The target is a ubiquitin-like domain-containing protein from the fungal family Sclerotiniaceae, and the sequence used may be just one domain of it. The site in question combines a helix, a neighboring strand and the adjoining loops. The binder is a nanobody, numbered sequentially along its chain.

Target sequence: MRSSSRGPETPTPASRESKPEPGTGNDIGANSDKPKTIPIKVVDQQGTEITFKIKRNKPLQKIIDAYCSHKEIRDQKMVRFTFDGDRVQTNDTADSLEMDEEGRIDVFFEQQGGGLDN

Starting nanobody: DVQLQESGGGSVQAGGSLTLSCTASGLDVQFSILGWYRQAPGKERELIATITFLRSTNYKDSVQGRFIITRDNTGDNTKSTVTLQMNRLKPEDTAVYYCNTYDISDEKHTWGQGTRVTVSS

Co-folded model of the target and the binder:
């Protein structure tokens, strides 16, 4: 039903969605038109976290690629990355998944011996 | 903006060793692959070794077992130091060696200025 719908439901302090935040960098003339970076935490089943900063309009596949590279995961079909319980798709971005000020991606290792799709 | 500081080049007789070092700053450490390339006169620049954020390594066959790449992520998510220990050097290792960073998210390479290594027979 709403597995993660406790998100922003009300107007909050003015530092959120009601006006552009002056973040790091130059937020003056064109900040509302430019992609911003967002911290995205990738968390495995042991609670180990790696945080990536990525532009909100960049494919989250870049995070998946980096994570798999440093974890020596050669076959990405052996892992599943989810946001709010849904598998992250190749073209998903922080913007397309409507992430707020930060994101969380959970990593699960699959059983490839019994799986249909490799 | 990634900034690179290279050191450690020079001249050595065949059979000797040298250590190259490169400190990268302004780096997005978790997206970065660090590495060393070299270019001998009249030849194309070639990849020698890479190392990921969690220190998974890859080597060109001709240097495997002689060169050792290591990486120190200093706990500052914007800095890393990459080192190339070059052992049992041969005259064919004579080249300009370049430190390189590759950011997976931007697909952007940043190159050092290069450091000359000369191996005399």
């Amino acid at each position: 039903m709403r597995s993660s719908s406790r998100g922003p439901e009300t107007p909050t302090p003015a530092s959120r969605e009601s006006k552009p935040e002056p973040g790091t960098g130059n937020d003056i003339g064109a900040n509302s038109d430019k992609p911003k970076t967002i911290p995205i935490k990738v968390v495995d089943q042991q609670g180990t976290e790696i945080t990536f900063k990525i532009k909100r309009n960049k494919p989250l596949q870049k995070i998946i690629d980096a994570y798999c590279s440093h974890k020596e995961i050669r076959d990405q079909k052996m892992v599943r990355f989810t946001f709010d319980g849904d598998r992250v798709q190749t073209n998903d971005t922080a913007d397309s998944l409507e992430m707020d000020e930060e994101g969380r991606i959970d990593v699960f290792f699959e059983q490839q011996g019994g799986g249909l799709d490799n | 903006d990634v900034q690179l500081q290279e050191s450690g080049g020079g001249s050595v007789q065949a059979g000797g060793s040298l250590t190259l070092s490169c400190t990268a700053s302004g780096l997005d450490v978790q997206f970065s692959i660090l590495g060393w390339y070299r270019q001998a006169p009249g030849k194309e620049r070639e990849l020698i070794a890479t190392i990921t954020f969690l220190r998974s390594t890859n080597y060109k066959d001709s240097v495997q077992g002689r060169f050792i790449i290591t990486r120190d992520n200093t706990g500052d998510n914007t800095k890393s130091t990459v080192t190339l220990q070059m052992n049992r050097l041969k005259p064919e290792d004579t080249a300009v060696y370049y430190c390189n960073t590759y950011d997976i998210s931007d697909e952007k390479h940043t190159w050092g200025q290069g450091t000359r290594v000369t191996v005399s027979s």

On the target, the helical part of the site runs from Q61 to K71 and the strand from I50 to K53. The binder meets it with Q30 and F31 in CDR1, with T52, F53, L54 and S56 in CDR2, and with I104 and E107 in CDR3. All structures and binding effects here are computed, not measured. Each mutant is made from and compared with the running best, initially the starting nanobody.

## Mutant 1: F31->Y/I104->R

Binder F31 nestles among target F52, I54, K62, I63 and A66, while binder I104 rests on target A66. F31->Y/I104->R renders the binder less potent in the prediction, and no reliable pose emerges. A hydroxyl and a charge may both suit this largely nonpolar patch poorly, but their effects cannot be separated.

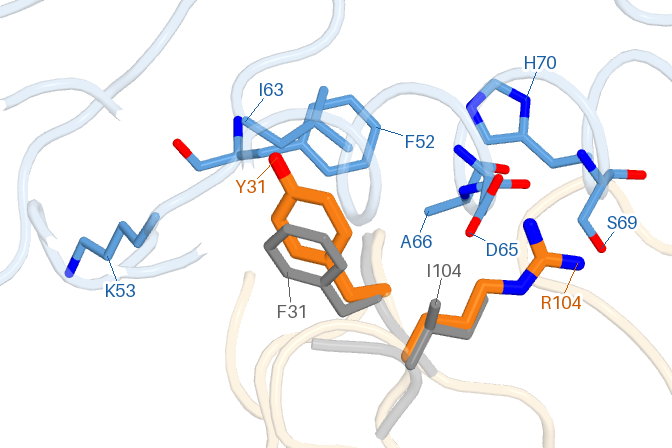
F31->Y/I104->R is overlaid on the earlier pose, with old side chains gray, new ones orange, and target residues, including F52, I63 and A66, blue. The close-ups each come from a single predicted structure, whose polar contacts are dashed; the description keeps to bonds found in a majority of the models.

## Mutant 2: I33->R

Binder I33 only grazes target S69. The predicted effect of I33->R is unfavorable for binding. The mutant cannot be placed with confidence, so crowding by the long, charged arginine is only a guess.

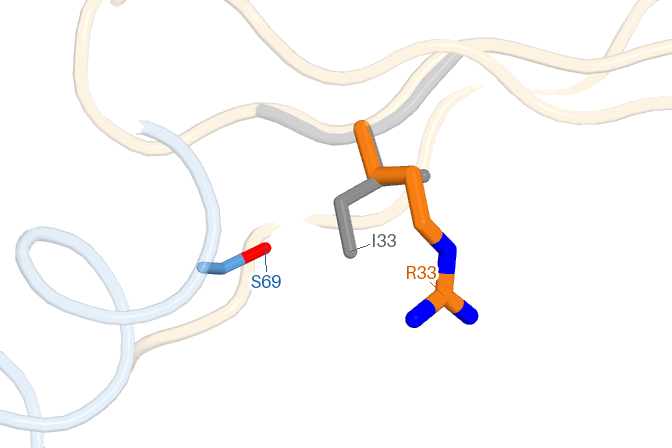
I33->R is overlaid on the earlier pose beside target S69.

## Mutant 3: Q30->F/I104->W

Binder Q30 lies against target F52, and binder I104 against target A66. The Q30->F/I104->W variant is predicted to bind more weakly than the running best. Its pose is uncertain; possibly one of the rings needs more room than the site offers.

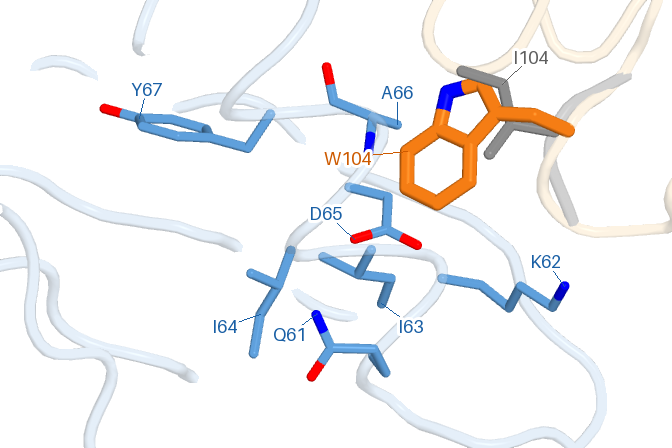
I104->W is overlaid on the earlier pose near target K62, D65 and A66.

## Mutant 4: F53->R/S105->W

Binder F53 leans on target H70, while binder S105 just brushes target K58 and K62. With F53->R/S105->W, the complex is expected to form less readily. There is no dependable structure to inspect. Losing the ring against target H70 is a plausible cause, though either substitution could be responsible.

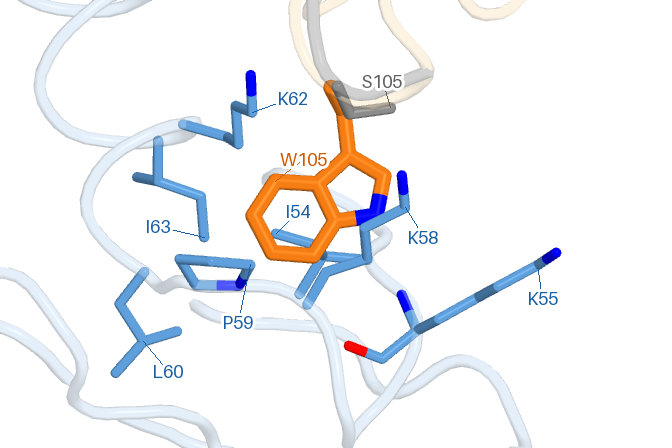
S105->W is overlaid on the earlier pose near target K58, P59 and K62.

## Mutant 5: L54->T/I104->L

Binder L54 contacts target H70, and binder I104 contacts target A66. For binding this target, L54->T/I104->L is computed to be unfavorable, and the pose is unresolved. Threonine offers less nonpolar surface and leucine branches differently from isoleucine, so either might loosen the fit.

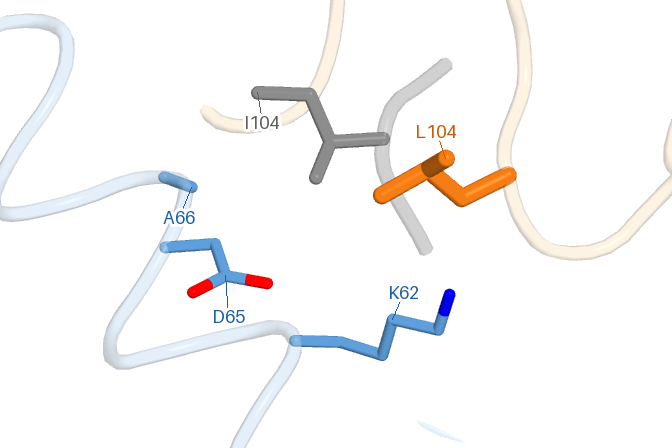
I104->L is overlaid on the earlier pose near target K62, D65 and A66.

## Mutant 6: T52->N/E107->K

Binder T52 sits against target H70, and binder E107 forms a salt bridge with target K62. Checked in silico, T52->N/E107->K looks like a large upgrade, and it becomes the running best.

Binder N52 keeps the contact with target H70 and adds a hydrogen bond to its backbone, while binder K107 finds no steady partner. The pose shifts: binder Q30 bonds to the backbone of target K53, binder I104 reaches target S69, and binder F31 leaves target I54. The new backbone bonds may outweigh the lost salt bridge, but neither substitution can be credited alone.

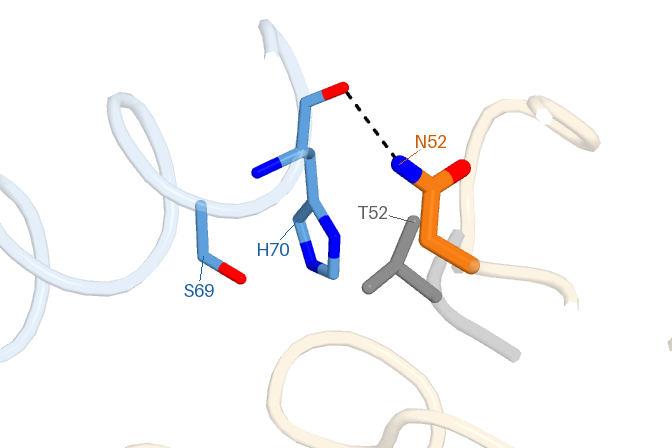
T52->N is shown with target S69 and H70.

## Mutant 7: F31->W/N52->D

Binder F31 now touches target F52, K62, I63 and A66, and binder N52 holds the backbone of target H70. F31->W/N52->D is predicted to make the binder far less potent.

In a shifted pose, binder W31 adds target I54 to its neighbors, and binder D52 bonds to target H70 but no longer to its backbone. Hydrogen bonds from the binder's Q30 backbone to target H70 and from binder S56 to target E72 also disappear. Extra packing on the strand side apparently cannot repay losses around the helix end.

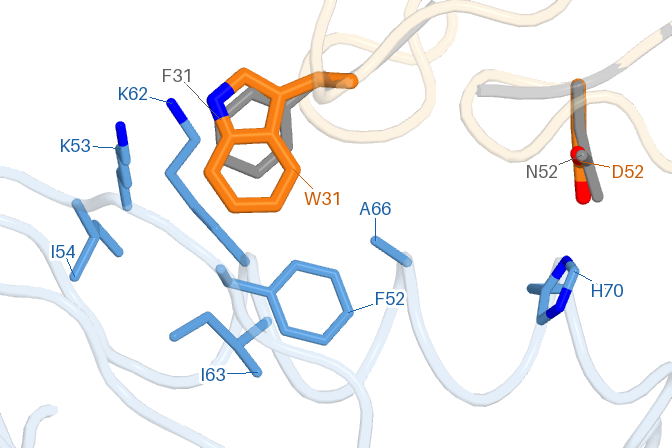
F31->W/N52->D is shown near target F52, I54 and H70, with the old binder overlaid on the new pose.

## Mutant 8: N52->E

Here binder N52, bonded to the backbone of target H70, changes alone. The computed effect of N52->E on binding is strongly unfavorable. Binder E52 bonds to target S69 instead, binder Q30 and F53 lose contacts with target H70, and binder L54 leaves target K71. An amide can donate a hydrogen bond to a backbone carbonyl and a carboxylate cannot, which may explain why both mutants with an acid here fare badly.

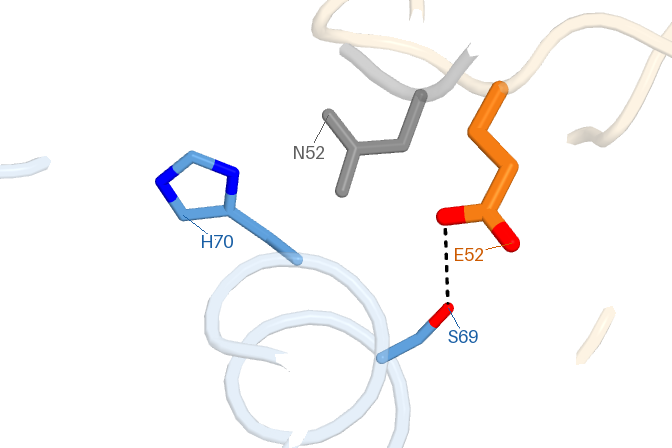
N52->E is shown with target S69 and H70.

## Mutant 9: F53->W

Binder F53 rests on target H70. The F53->W variant is modelled as a weaker binder than the running best. The larger ring spans target F52, A66 and H70, yet binder N52 trades its packing and backbone bond at target H70 for a different hydrogen bond to that residue. The binder's Q30 backbone loses its bond there too. Tryptophan seems to gain contact at its neighbors' expense.

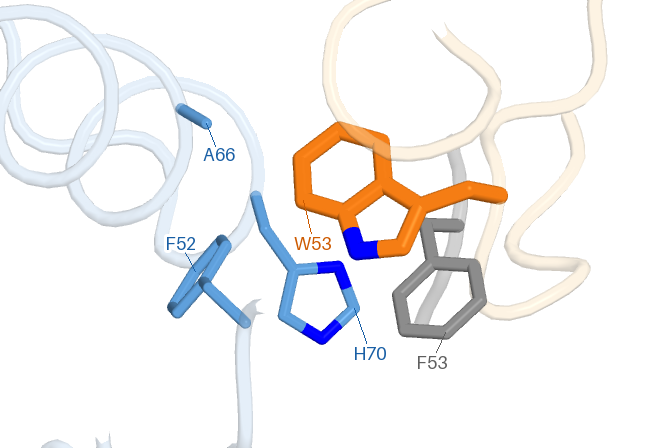
F53->W is shown with target F52, A66 and H70.

## Mutant 10: F53->Q

The same binder ring on target H70 now gives way to a flexible amide. If the binder undergoes F53->Q, its complex is predicted to form far less readily. No trustworthy pose results, but the outcome suggests that this position needs a nonpolar ring.

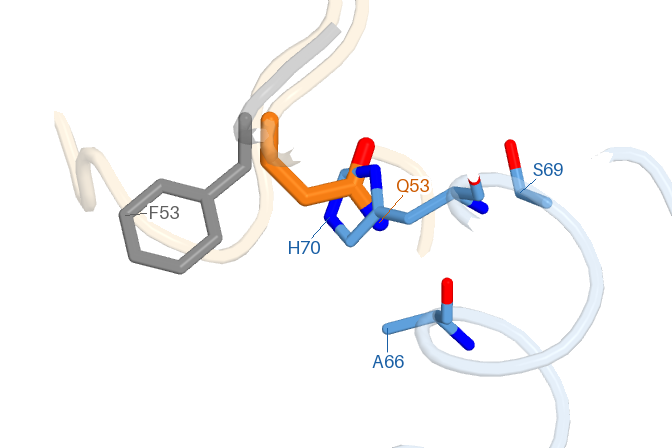
F53->Q is overlaid on the earlier pose near target A66, S69 and H70.

## Mutant 11: F53->H/S105->K

Binder F53 touches target H70, and binder S105 now lies against target K62. The prediction for F53->H/S105->K is strongly unfavorable, with no settled pose. Histidine is smaller and more polar than phenylalanine, and lysine could repel target K62; either might contribute.

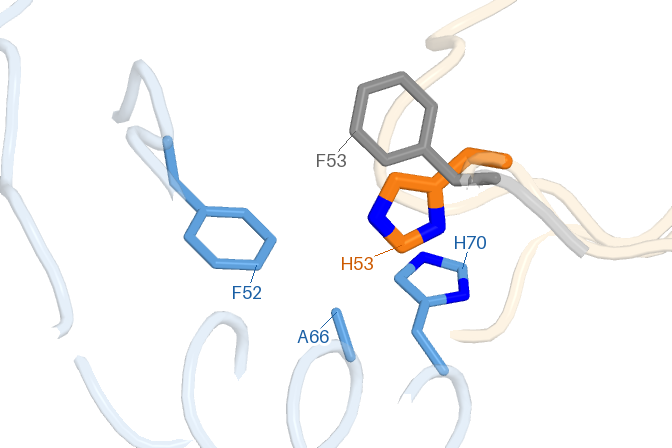
F53->H is overlaid on the earlier pose near target F52, A66 and H70.

## Mutant 12: F31->L/S56->R

Binder F31 sits between the target's strand and helix, and binder S56 hydrogen-bonds to target E72. In silico, F31->L/S56->R looks like a downgrade. Binder R56 makes a salt bridge with target E72 and bonds to the backbone of target K71, but binder L31 only skims target K62, A66 and H70. CDR3 also loses packing on target K62 and D65. Leucine probably underfills the patch, costing more than the arginine returns.

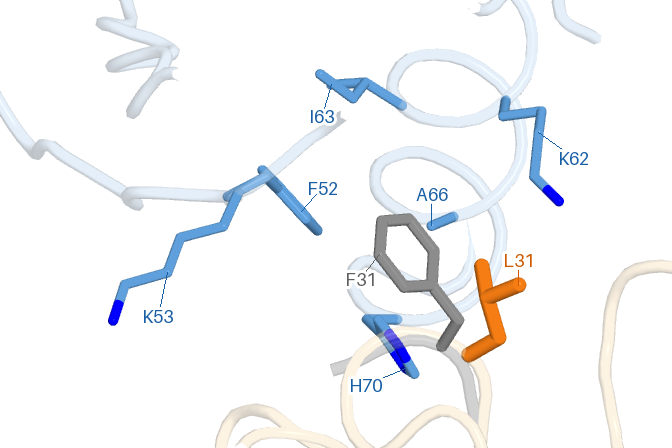
F31->L is shown with target F52, K62, I63 and A66.

## Mutant 13: S105->E

Binder S105 lies against target K62. S105->E renders the binder more potent in the prediction and is carried forward. Glutamate keeps the packing and adds a salt bridge to that lysine, the likely source of the gain.

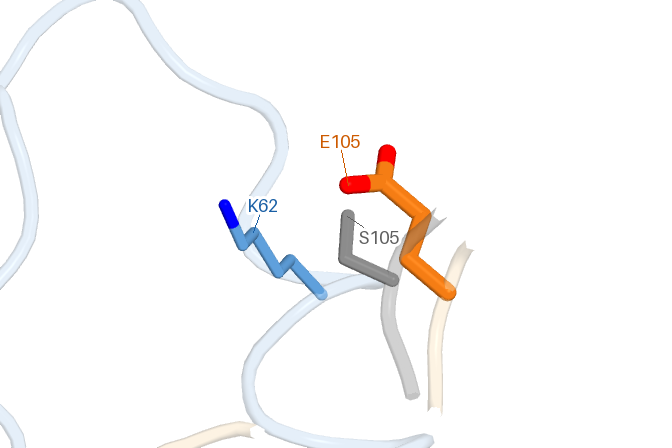
S105->E is shown with target K62.

## Mutant 14: I33->H/E105->W

Binder I33 scarcely reaches target S69, while binder E105 pairs with target K62. The predicted effect of I33->H/E105->W is favorable for binding, and both substitutions enter the running best. Binder H33 hydrogen-bonds to target S69 and packs against it and target H70. Binder W105 spreads over target P59, Q61, K62 and D65, a broad contact that may more than replace the salt bridge.

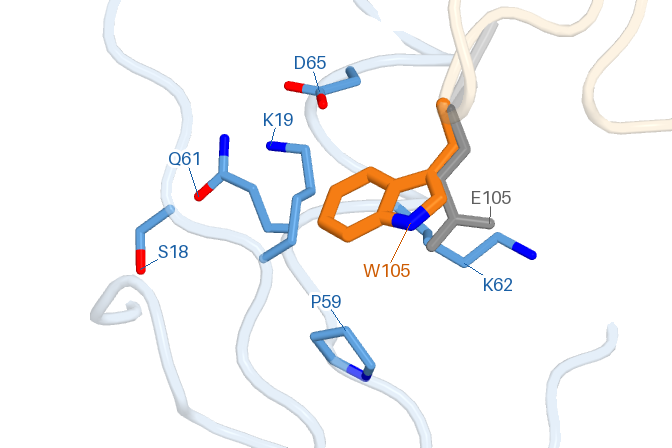
E105->W is shown near target P59, Q61, K62 and D65, with the old binder overlaid on the new pose.

## Mutant 15: H33->L

Binder H33 engages target S69 and H70. The H33->L variant is about equal to the running best in predicted binding, so histidine stays. Leucine makes no lasting target contact. The histidine's contacts therefore seem dispensable, which points to binder W105 as the main source of the previous gain.

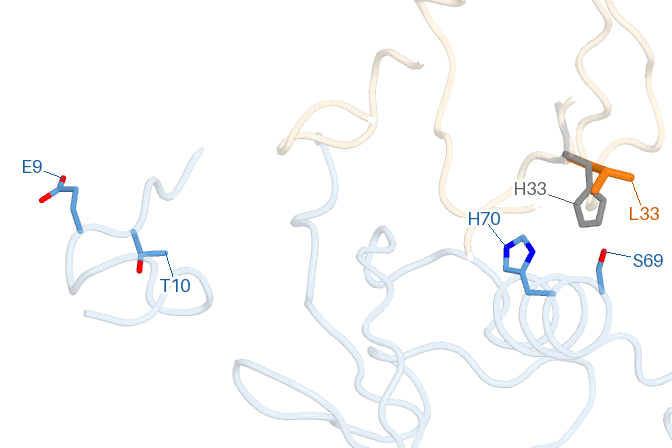
H33->L is shown with target S69 and H70.

## Mutant 16: S56->Y/Y102->K

Binder S56 now only brushes target E72, and binder Y102 has no stable target contact. With S56->Y/Y102->K, the complex is expected to form less readily. Binder Y56 packs against target E72, while binder K102 finds no steady partner on the target. These contacts do not explain the decline.

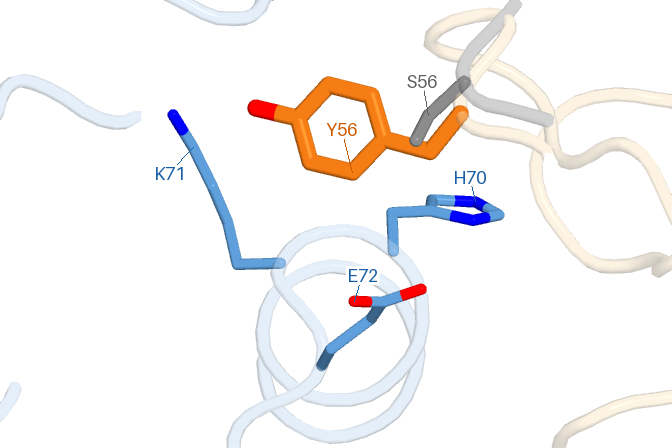
S56->Y is shown with target H70, K71 and E72.

## What the target wants

The best design overall is mutant 14, which carries I33->H/T52->N/S105->W/E107->K. It is predicted to bind far better than the start, with a confidently modelled interface.

Final nanobody: DVQLQESGGGSVQAGGSLTLSCTASGLDVQFSHLGWYRQAPGKERELIATINFLRSTNYKDSVQGRFIITRDNTGDNTKSTVTLQMNRLKPEDTAVYYCNTYDIWDKKHTWGQGTRVTVSS

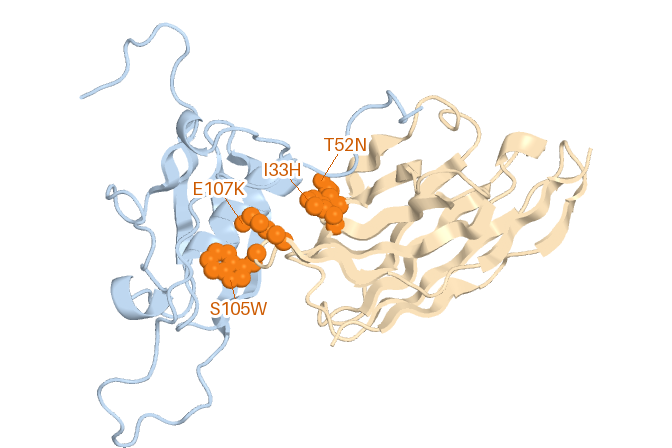
The final complex shows the target in pale blue and the binder in pale orange, with side chains that differ from the start as orange spheres.

The predictions favor a binder that holds both ends of the target helix and the strand beside it. Around target H70, they favor asparagine at binder position 52 to bond to the backbone and phenylalanine at 53 for packing, supported by binder Q30 and L54. Between strand and helix, they favor keeping binder F31. Along the helix, binder I104 covers target D65, A66 and S69. Near target K62, glutamate helps at binder position 105, and a broad tryptophan appears better still. Binder position 33 accepts histidine or leucine, and the separate contribution of binder K107 is unknown.

The predictions argue against an acid at binder position 52, a polar or bulkier side chain at 53, and arginine at 33. Replacing binder F31 or I104 also looks risky, although those positions change only alongside others. Added contacts tend not to pay when they disturb the hydrogen bonds around target H70.